# Pairing Charges and Covering Nonpolar Surface on a Putative Se/S Carrier Domain

A surface that mixes charged and nonpolar groups poses a double problem: a binder must cover the hydrocarbon while compensating each charge it draws out of water. Such a surface, built from helices, strands and loops, occurs on the putative Se/S carrier protein-like domain-containing protein of a Fermentibacteria bacterium. The binder is an antibody Fv. All structures and binding outcomes here are computational estimates, and none has been measured.

Target sequence: MADHLYMIFKSMTHVLSAERTARKSGIFCRMVPIPREISTDCGMCISVKTQDGPAFLDAVKEKGLEPERVEEHEGSGPKSRCYYS

Starting heavy-chain and light-chain sequences: VH: EVQLQESGPSLVKPSQTLSLTCSVTGDSITSGYWSWIRKFPGNKLEYMGYIDIDGDTNYHPSLKSRISITRDTSKNQYYLQLNSVTTEDTATYYCASGDLDVWGAGTTVTVSS VL: DIVLTQSPATLSVTPGDSVSLSCRASQSVIMFLHWYQQKSHESPRLLIKYANQLMSGIPSRFSGSGSGTDFTLSINSVETEDFGMYFCQQDSRLLKTFGGGTKLEIK

The two are predicted to dock like this:
Amino acid sequence: MADHLYMIFKSMTHVLSAERTARKSGIFCRMVPIPREISTDCGMCISVKTQDGPAFLDAVKEKGLEPERVEEHEGSGPKSRCYYS
Amino acid sequence: EVQLQESGPSLVKPSQTLSLTCSVTGDSITSGYWSWIRKFPGNKLEYMGYIDIDGDTNYHPSLKSRISITRDTSKNQYYLQLNSVTTEDTATYYCASGDLDVWGAGTTVTVSS
Amino acid sequence: DIVLTQSPATLSVTPGDSVSLSCRASQSVIMFLHWYQQKSHESPRLLIKYANQLMSGIPSRFSGSGSGTDFTLSINSVETEDFGMYFCQQDSRLLKTFGGGTKLEIK
């Protein structure tokens, strides 16, 4: 199982709400660019450690948020290609 | 304590529209998202779709042309409408919380002439 | 669509036996696989979420394991109240899907 999960939401508004909700629940997560191997669109998603995935999802679902999809990723951040300035 | 209860007709004729109501108590429907699921004869479960906190919906692709999920926040209810039903739509219909943790008791709908 | 294939379709056991029920996904669902019990004339009851997290109020004889594509629900020493249908369900994608179920019945 990969070290991290990308939590991909329908909009930036949902990404921001999910990050805030996780932080209030004591769950460490990072807002990161969506890797190009997952999406050709440049946007943001949330990275969490795989072990924290269930707790993250429980917290955001309790606030009525659900990611559109969850993808596995090895732990060092985006491996190739959407850059933010 | 959140509770859900389905209501609606038990018999619908082919080509008609199936309309069901889910009454939610113990929580506001605007603070979560809400699903419809059905169980066919033979014990096959199908996730039909949900309505999210923004009022946006997502539907099973096979139902997308016939299904509508709506809500009335003043009544704390949400609804299923399935158009142009056939005998293949005969099932027990459940409403459930979006995480599928809390389920209604279910209502059996038979589509028959 | 992610197809979940449960096996066996029917499992006949005597109370006190220990059993394992299989759920196989057509593509990885990571750990986003959940198990439900449905007894006759009841709604489904969530037993285990995220492959291995036992829900509050569920007896400790139930456990779950697996990740990726292969998942197992285990019941250590089946009791008479455990007979019924068991379903797996995944939500790694927007389109949630259920397995076809395993019927646990008395031998």

Residues are numbered sequentially along each chain. Each design is made from, and compared with, the best so far, called the parent.

## 1. Light-chain S28K + I30T

Light-chain S28 only grazes target E72, while I30 rests against target M1, L5, V70 and E72. Placed in the parent, S28K + I30T shifts predicted binding very unfavorably. K28 forms a salt bridge with E72, but T30 retains only E72. An exposed ion pair probably cannot repay the lost hydrophobic contact.

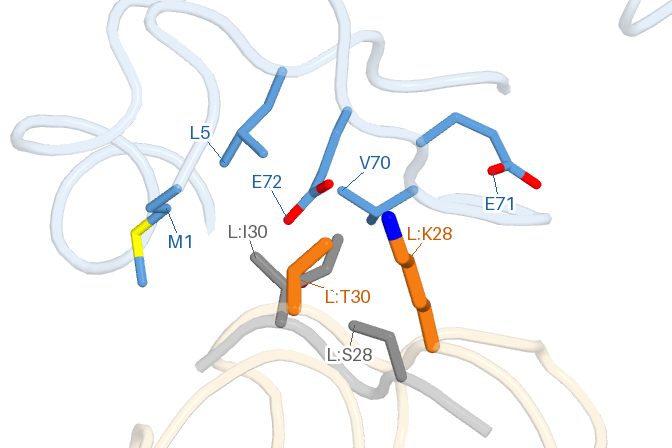
Light-chain S28K + I30T near target M1, L5, V70 and E72, with old side chains gray, new ones orange and target residues blue. In every panel, a dashed line is a polar contact in that particular model; the text follows the consensus of the predictions, so the two can differ.

## 2. Heavy-chain Y33S + light-chain Y50M

Heavy-chain Y33 lies against target G64 and E66, hydrogen-bonding to the latter. Light-chain Y50 covers target P54, L57 and D58, hydrogen-bonding to D58. The variant probably binds much less strongly. S33 makes no lasting contact, and M50 keeps only P54. Each tyrosine combines a broad ring with a hydroxyl that reaches a carboxylate, and either loss could explain the decline.

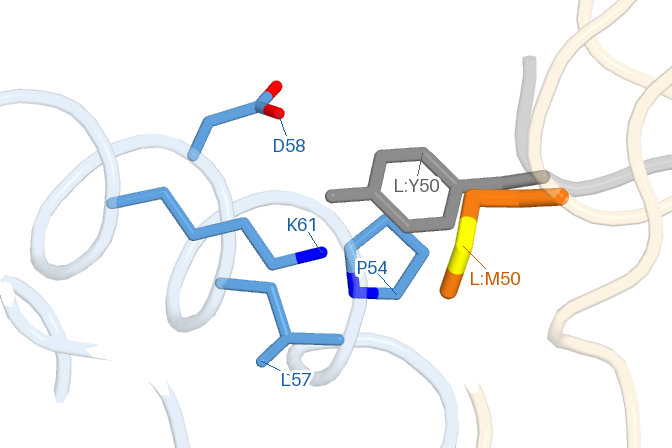
Light-chain Y50M beside target P54, L57, D58 and K61.

## 3. Heavy-chain D56F + light-chain Y50N

Heavy-chain D56 forms a salt bridge with target K10, and light-chain Y50 spans the target helix at P54, L57 and D58. Carrying both replacements, the binder is severely impaired in predicted binding. No reliable complex emerges, so new contacts are unknown. Phenylalanine cannot pair with lysine's charge, and asparagine is probably too small to replace the ring.

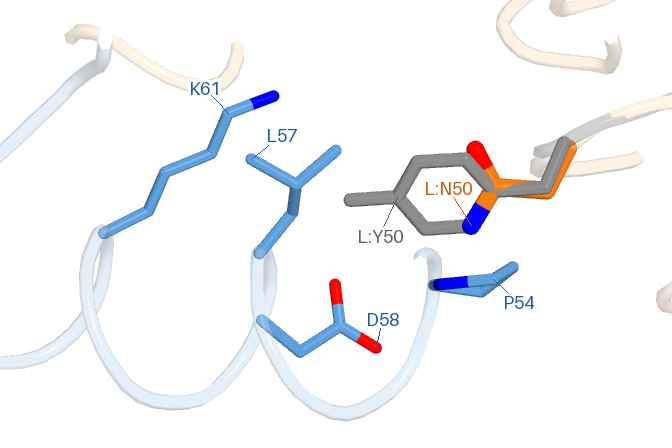
Light-chain Y50N laid onto the parent's pose, near target P54, L57, D58 and K61.

## 4. Heavy-chain S31L + D52W

Heavy-chain S31 brushes target E62, K63 and G64, and D52 pairs with target K10. In the prediction, S31L + D52W seems to hurt binding greatly. The binder's placement becomes uncertain. Tryptophan removes a counter-charge and may crowd the lysine, although leucine could also contribute.

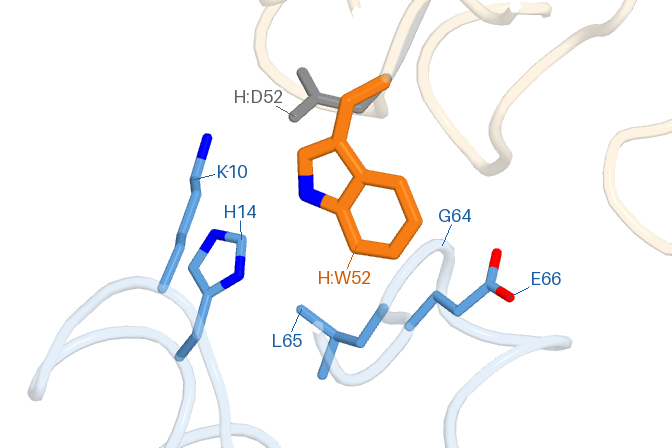
Heavy-chain D52W laid onto the parent's pose, near target K10, H14 and E66.

## 5. Heavy-chain D54I + light-chain Y50N

Heavy-chain D54 forms a salt bridge with target K10 and a hydrogen bond with H14, while light-chain Y50 covers target P54, L57 and D58. These replacements shift predicted binding sharply for the worse. The complex is again too uncertain to read. Isoleucine can make neither polar bond, but Y50N, shared with design 3, might account for both results.

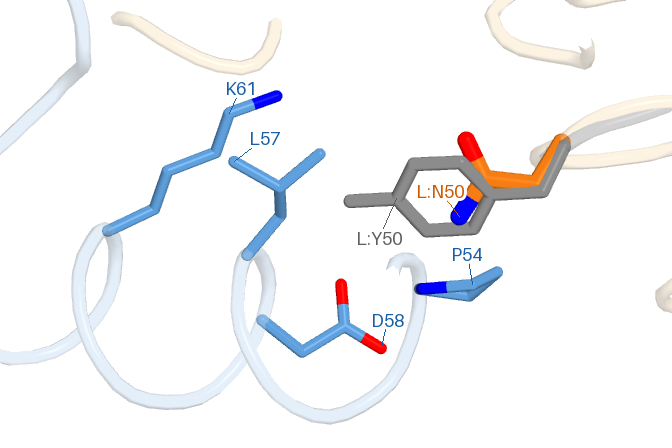
Light-chain Y50N superimposed on the parent's pose, with target P54, L57, D58 and K61.

## 6. Heavy-chain D52Q + light-chain D91P

Heavy-chain D52 pairs with target K10. Light-chain D91 pairs with target K61, though it also lies near the like-charged E66. The variant probably binds far more weakly. Q52 merely skims target H14, and P91 skims E66. The lost salt bridges appear to outweigh any relief of repulsion, and proline may also distort CDR-L3.

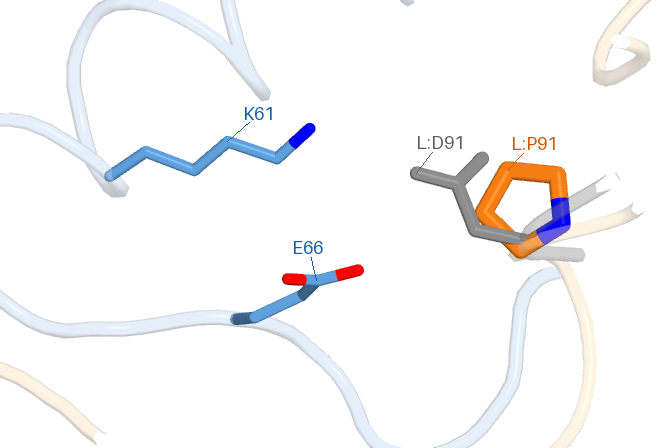
Light-chain D91P near target K61 and E66.

## 7. Light-chain M31F + Y50H

Light-chain M31 contacts target T50 and P54, next to the patch that light-chain Y50 covers. Carrying M31F + Y50H, the binder is impaired in predicted binding. F31 touches only T50, and H50 only P54, giving up L57 and the hydrogen bond to D58. Histidine's shorter reach is a plausible cause, consistent with the other designs lacking this tyrosine.

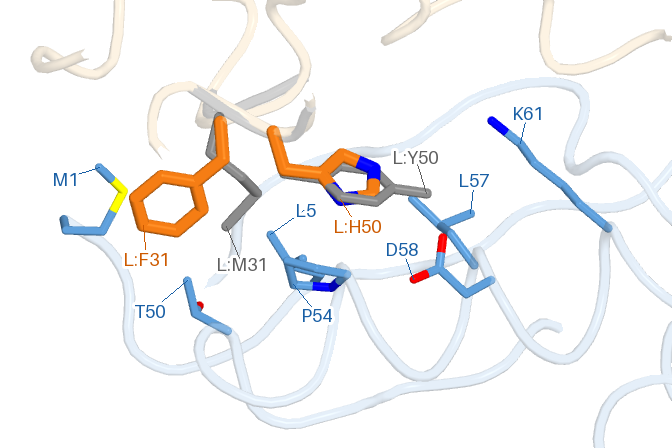
Light-chain M31F + Y50H among target T50, P54, L57 and D58.

## 8. Light-chain I30T + L94F

Light-chain I30 occupies the target's L5 and V70 patch, while L94 leans on target E68 and shares a backbone hydrogen bond with it. The pair seems to hurt modelled binding. T30 keeps L5 and E72 but loses M1 and V70; F94 keeps only the backbone bond. The salt bridge from heavy-chain D56 to target K10 also disappears. As in design 1, threonine is probably too small and polar for this patch.

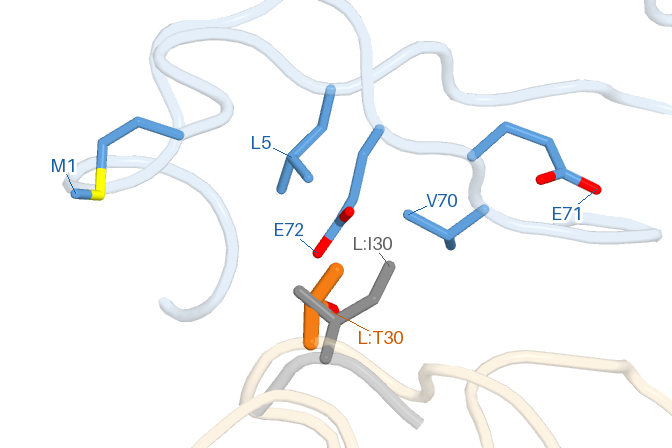
Light-chain I30T beside target M1, L5, V70 and E72.

## 9. Heavy-chain S31G + D56S

Heavy-chain S31 sits at the fringe of target E62, K63 and G64, and D56 pairs with target K10. Together, the replacements leave predicted binding about where it was, and the parent stays. G31 remains peripheral, while S56 hydrogen-bonds to K10. With heavy-chain D52 and D54 still supplying charge, a neutral partner may suffice here.

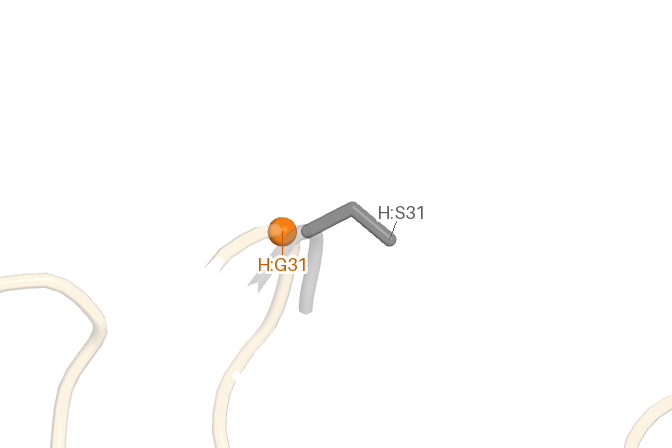
Heavy-chain S31G, with no target residue close enough to be drawn.

## 10. Light-chain I30K + K96Y

Light-chain I30 contacts target M1, L5, V70 and E72, and K96 forms a salt bridge with target E66. The variant probably binds much less strongly. No dependable pose is found. The replacements would put charge on a nonpolar patch and withdraw it from an acidic residue, and either could be costly.

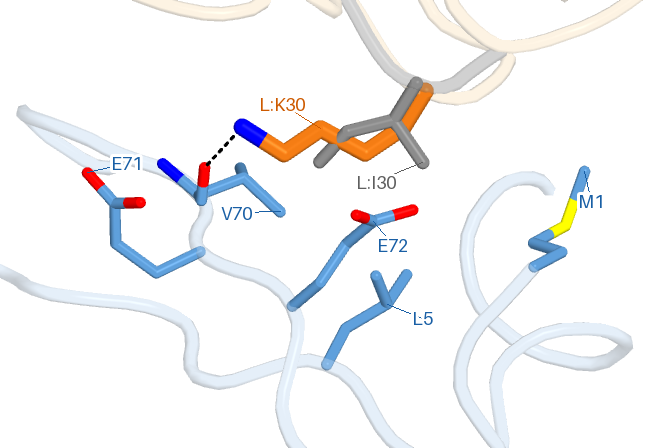
Light-chain I30K near target M1, L5, V70 and E72.

## 11. Light-chain M31F + S92V

Light-chain M31 touches target T50 and P54, and S92 makes a backbone hydrogen bond with target V70. Carrying M31F + S92V, the binder is improved in predicted binding and becomes the parent. F31 now reaches target M1 and L5 as well, and V92 preserves the backbone bond. Light-chain Y50 moves its hydrogen bond from target D58 to K61. Valine's preference for extended backbone may suit pairing with the target strand, though the added packing could equally be responsible.

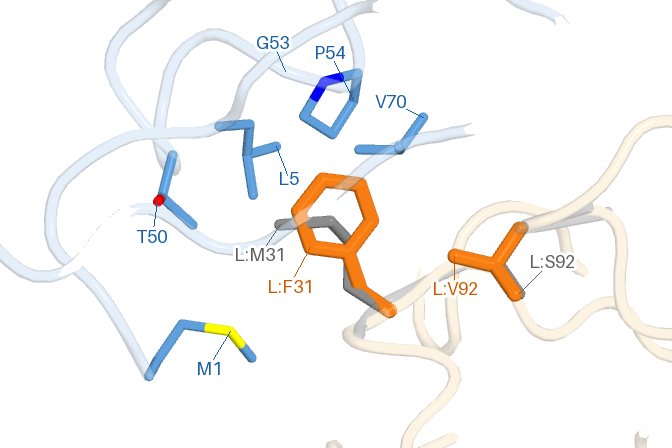
Light-chain M31F + S92V near target M1, L5, T50, P54 and V70.

## 12. Light-chain F31S + L94A

Light-chain F31 contacts target M1, L5, T50 and P54. L94 lies along target E66, P67 and E68, with a backbone bond to E68. The pair seems to help predicted binding, and both replacements are carried forward. S31 scarcely reaches P54, while A94 retains its packing and bond with E68. Light-chain F32 gains target G53 and P54, and heavy-chain Y33 gains K61. Smaller side chains may let these rings settle closer; the ring at light-chain 31 appears dispensable.

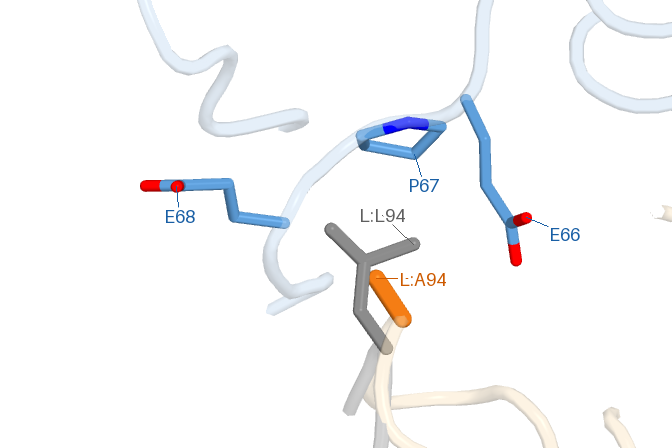
Light-chain L94A beside target E66, P67 and E68.

## 13. Heavy-chain I53S + light-chain S28G

Heavy-chain I53 rests on target G64 and L65, while light-chain S28 grazes target E72. In the parent, these replacements shift predicted binding unfavorably. S53 exchanges packing for a hydrogen bond to the backbone of target K63, and G28 has no stable contact. The new bond probably fails to repay the lost nonpolar cover, although glycine may also loosen CDR-L1.

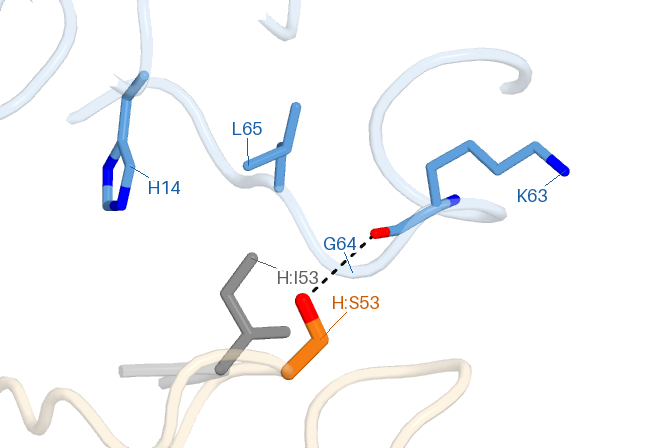
Heavy-chain I53S near target H14, K63, G64 and L65.

## 14. Light-chain R93G + A94G

Light-chain R93 lies against target R69, hydrogen-bonds to the V70 backbone and forms a salt bridge with E71. A94 bonds to the backbone of target E68. The variant probably binds far less strongly. Both glycines make only glancing contacts, and even the backbone bond to E68 disappears. Beyond removing arginine's interactions, adjacent glycines likely leave the loop too flexible to follow the strand.

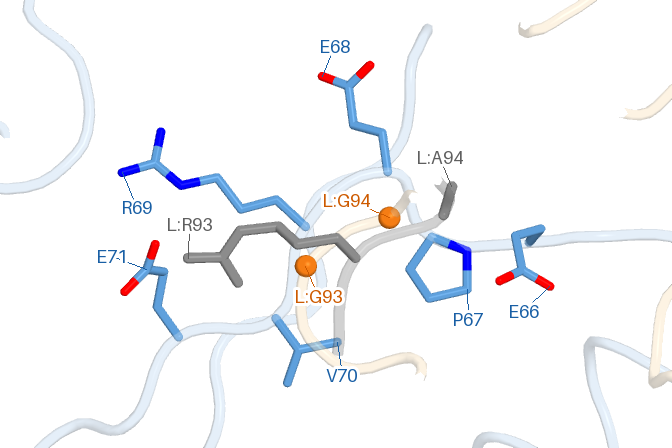
Light-chain R93G + A94G along target E66 through E71.

## 15. Heavy-chain G32N + I53F

Heavy-chain G32 just reaches target G64, and I53 contacts G64 and L65. Carrying G32N + I53F, the binder is greatly impaired in predicted binding. Its position cannot be modelled with confidence. Both replacements add bulk beside the same target loop, so crowding is a reasonable guess.

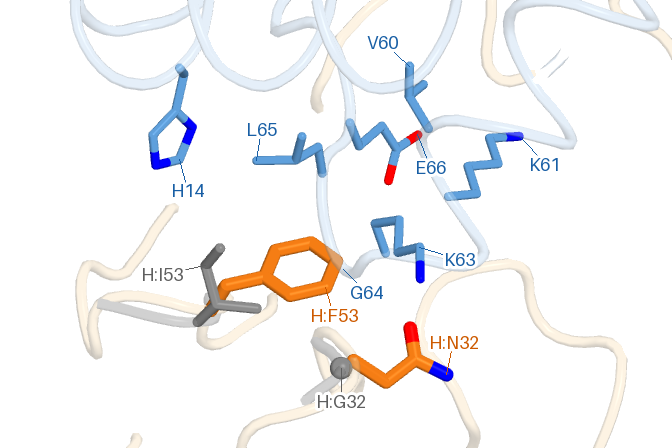
Heavy-chain G32N + I53F laid onto the parent's pose, near target K63, G64, L65 and E66.

## 16. Heavy-chain D56S + light-chain L95I

Heavy-chain D56 pairs with target K10, while light-chain L95 has no persistent target contact. The pair seems to help predicted binding, and this design becomes the parent. S56 hydrogen-bonds to K10, and I95 stays off the target. On the heavy chain, Y50 gains packing with target E66, N58 bonds to E68, and D52 takes over the H14 bond from D54. Since D56S accompanied no gain in design 9, I95 or the changed parent may matter, but the contacts do not establish how.

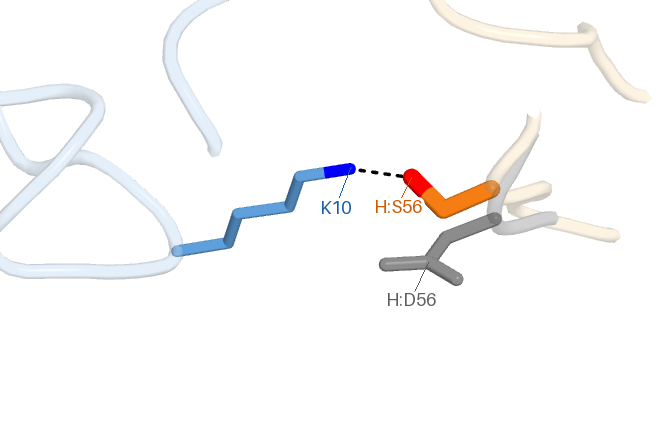
Heavy-chain D56S beside target K10.

## 17. Heavy-chain I53K + light-chain I30W

Heavy-chain I53 contacts target G64, and light-chain I30 contacts target L5, V70 and E72. These replacements shift predicted binding very unfavorably, so the parent stays. No trustworthy arrangement of the complex results. Lysine could be repelled by nearby target K10 or K63, and tryptophan may be too large for its patch.

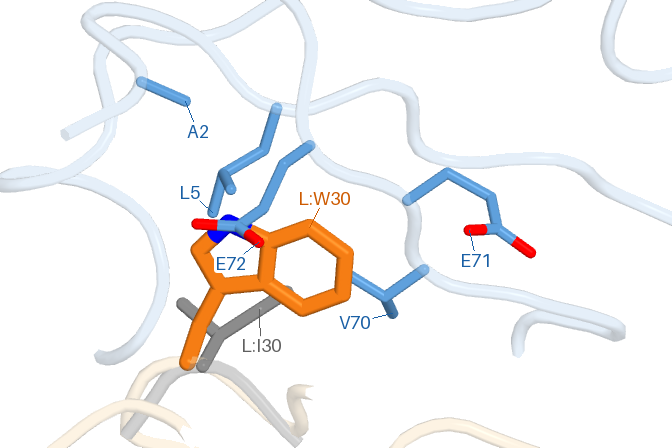
Light-chain I30W laid onto the parent's pose, near target L5, V70, E71 and E72.

## What the target asks of a binder

Design 16 is the best overall, with a confidently modelled interface and predicted binding far better than the start. It carries heavy-chain D56S and light-chain M31S + S92V + L94A + L95I.

Final sequences: VH: EVQLQESGPSLVKPSQTLSLTCSVTGDSITSGYWSWIRKFPGNKLEYMGYIDIDGSTNYHPSLKSRISITRDTSKNQYYLQLNSVTTEDTATYYCASGDLDVWGAGTTVTVSS VL: DIVLTQSPATLSVTPGDSVSLSCRASQSVISFLHWYQQKSHESPRLLIKYANQLMSGIPSRFSGSGSGTDFTLSINSVETEDFGMYFCQQDVRAIKTFGGGTKLEIK

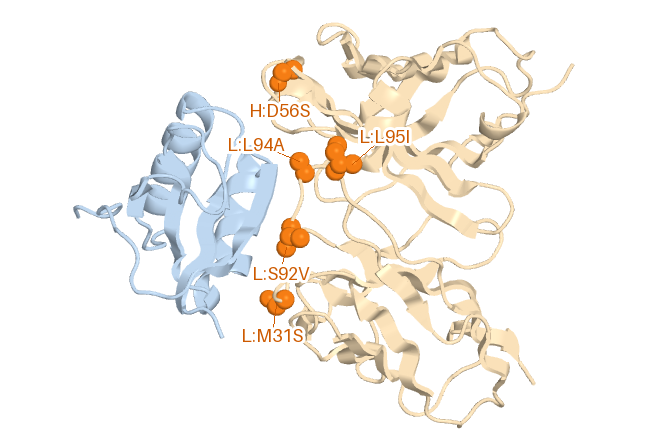
The final complex, with the target pale blue, the binder pale orange and side chains that differ from the start as orange spheres.

Because replacements always come in pairs, individual preferences are inferences. The predictions favor medium-sized aliphatic residues at light-chain I30, over target L5 and V70, and at heavy-chain I53, over target G64. They favor aromatic rings at light-chain F32 and Y50, against the target helix around P54 and L57, and at heavy-chain Y33, beside target E66. The tyrosine hydroxyls also bond to target D58 and E66.

The favored charges are complementary. Heavy-chain D52 and D54 meet target K10, with serine sufficient at heavy-chain 56. Light-chain K49, D91, R93 and K96 meet target D58, K61, E71 and E66, respectively. Compact light-chain V92 and A94 suit backbone pairing with target V70 and E68, and light-chain 31 can be small.

The predictions argue against shrinking the contacting tyrosines, making either contacting isoleucine polar or bulky, removing the charges at heavy-chain 52 or light-chain 91 and 96, and placing consecutive glycines where CDR-L3 follows the target strand.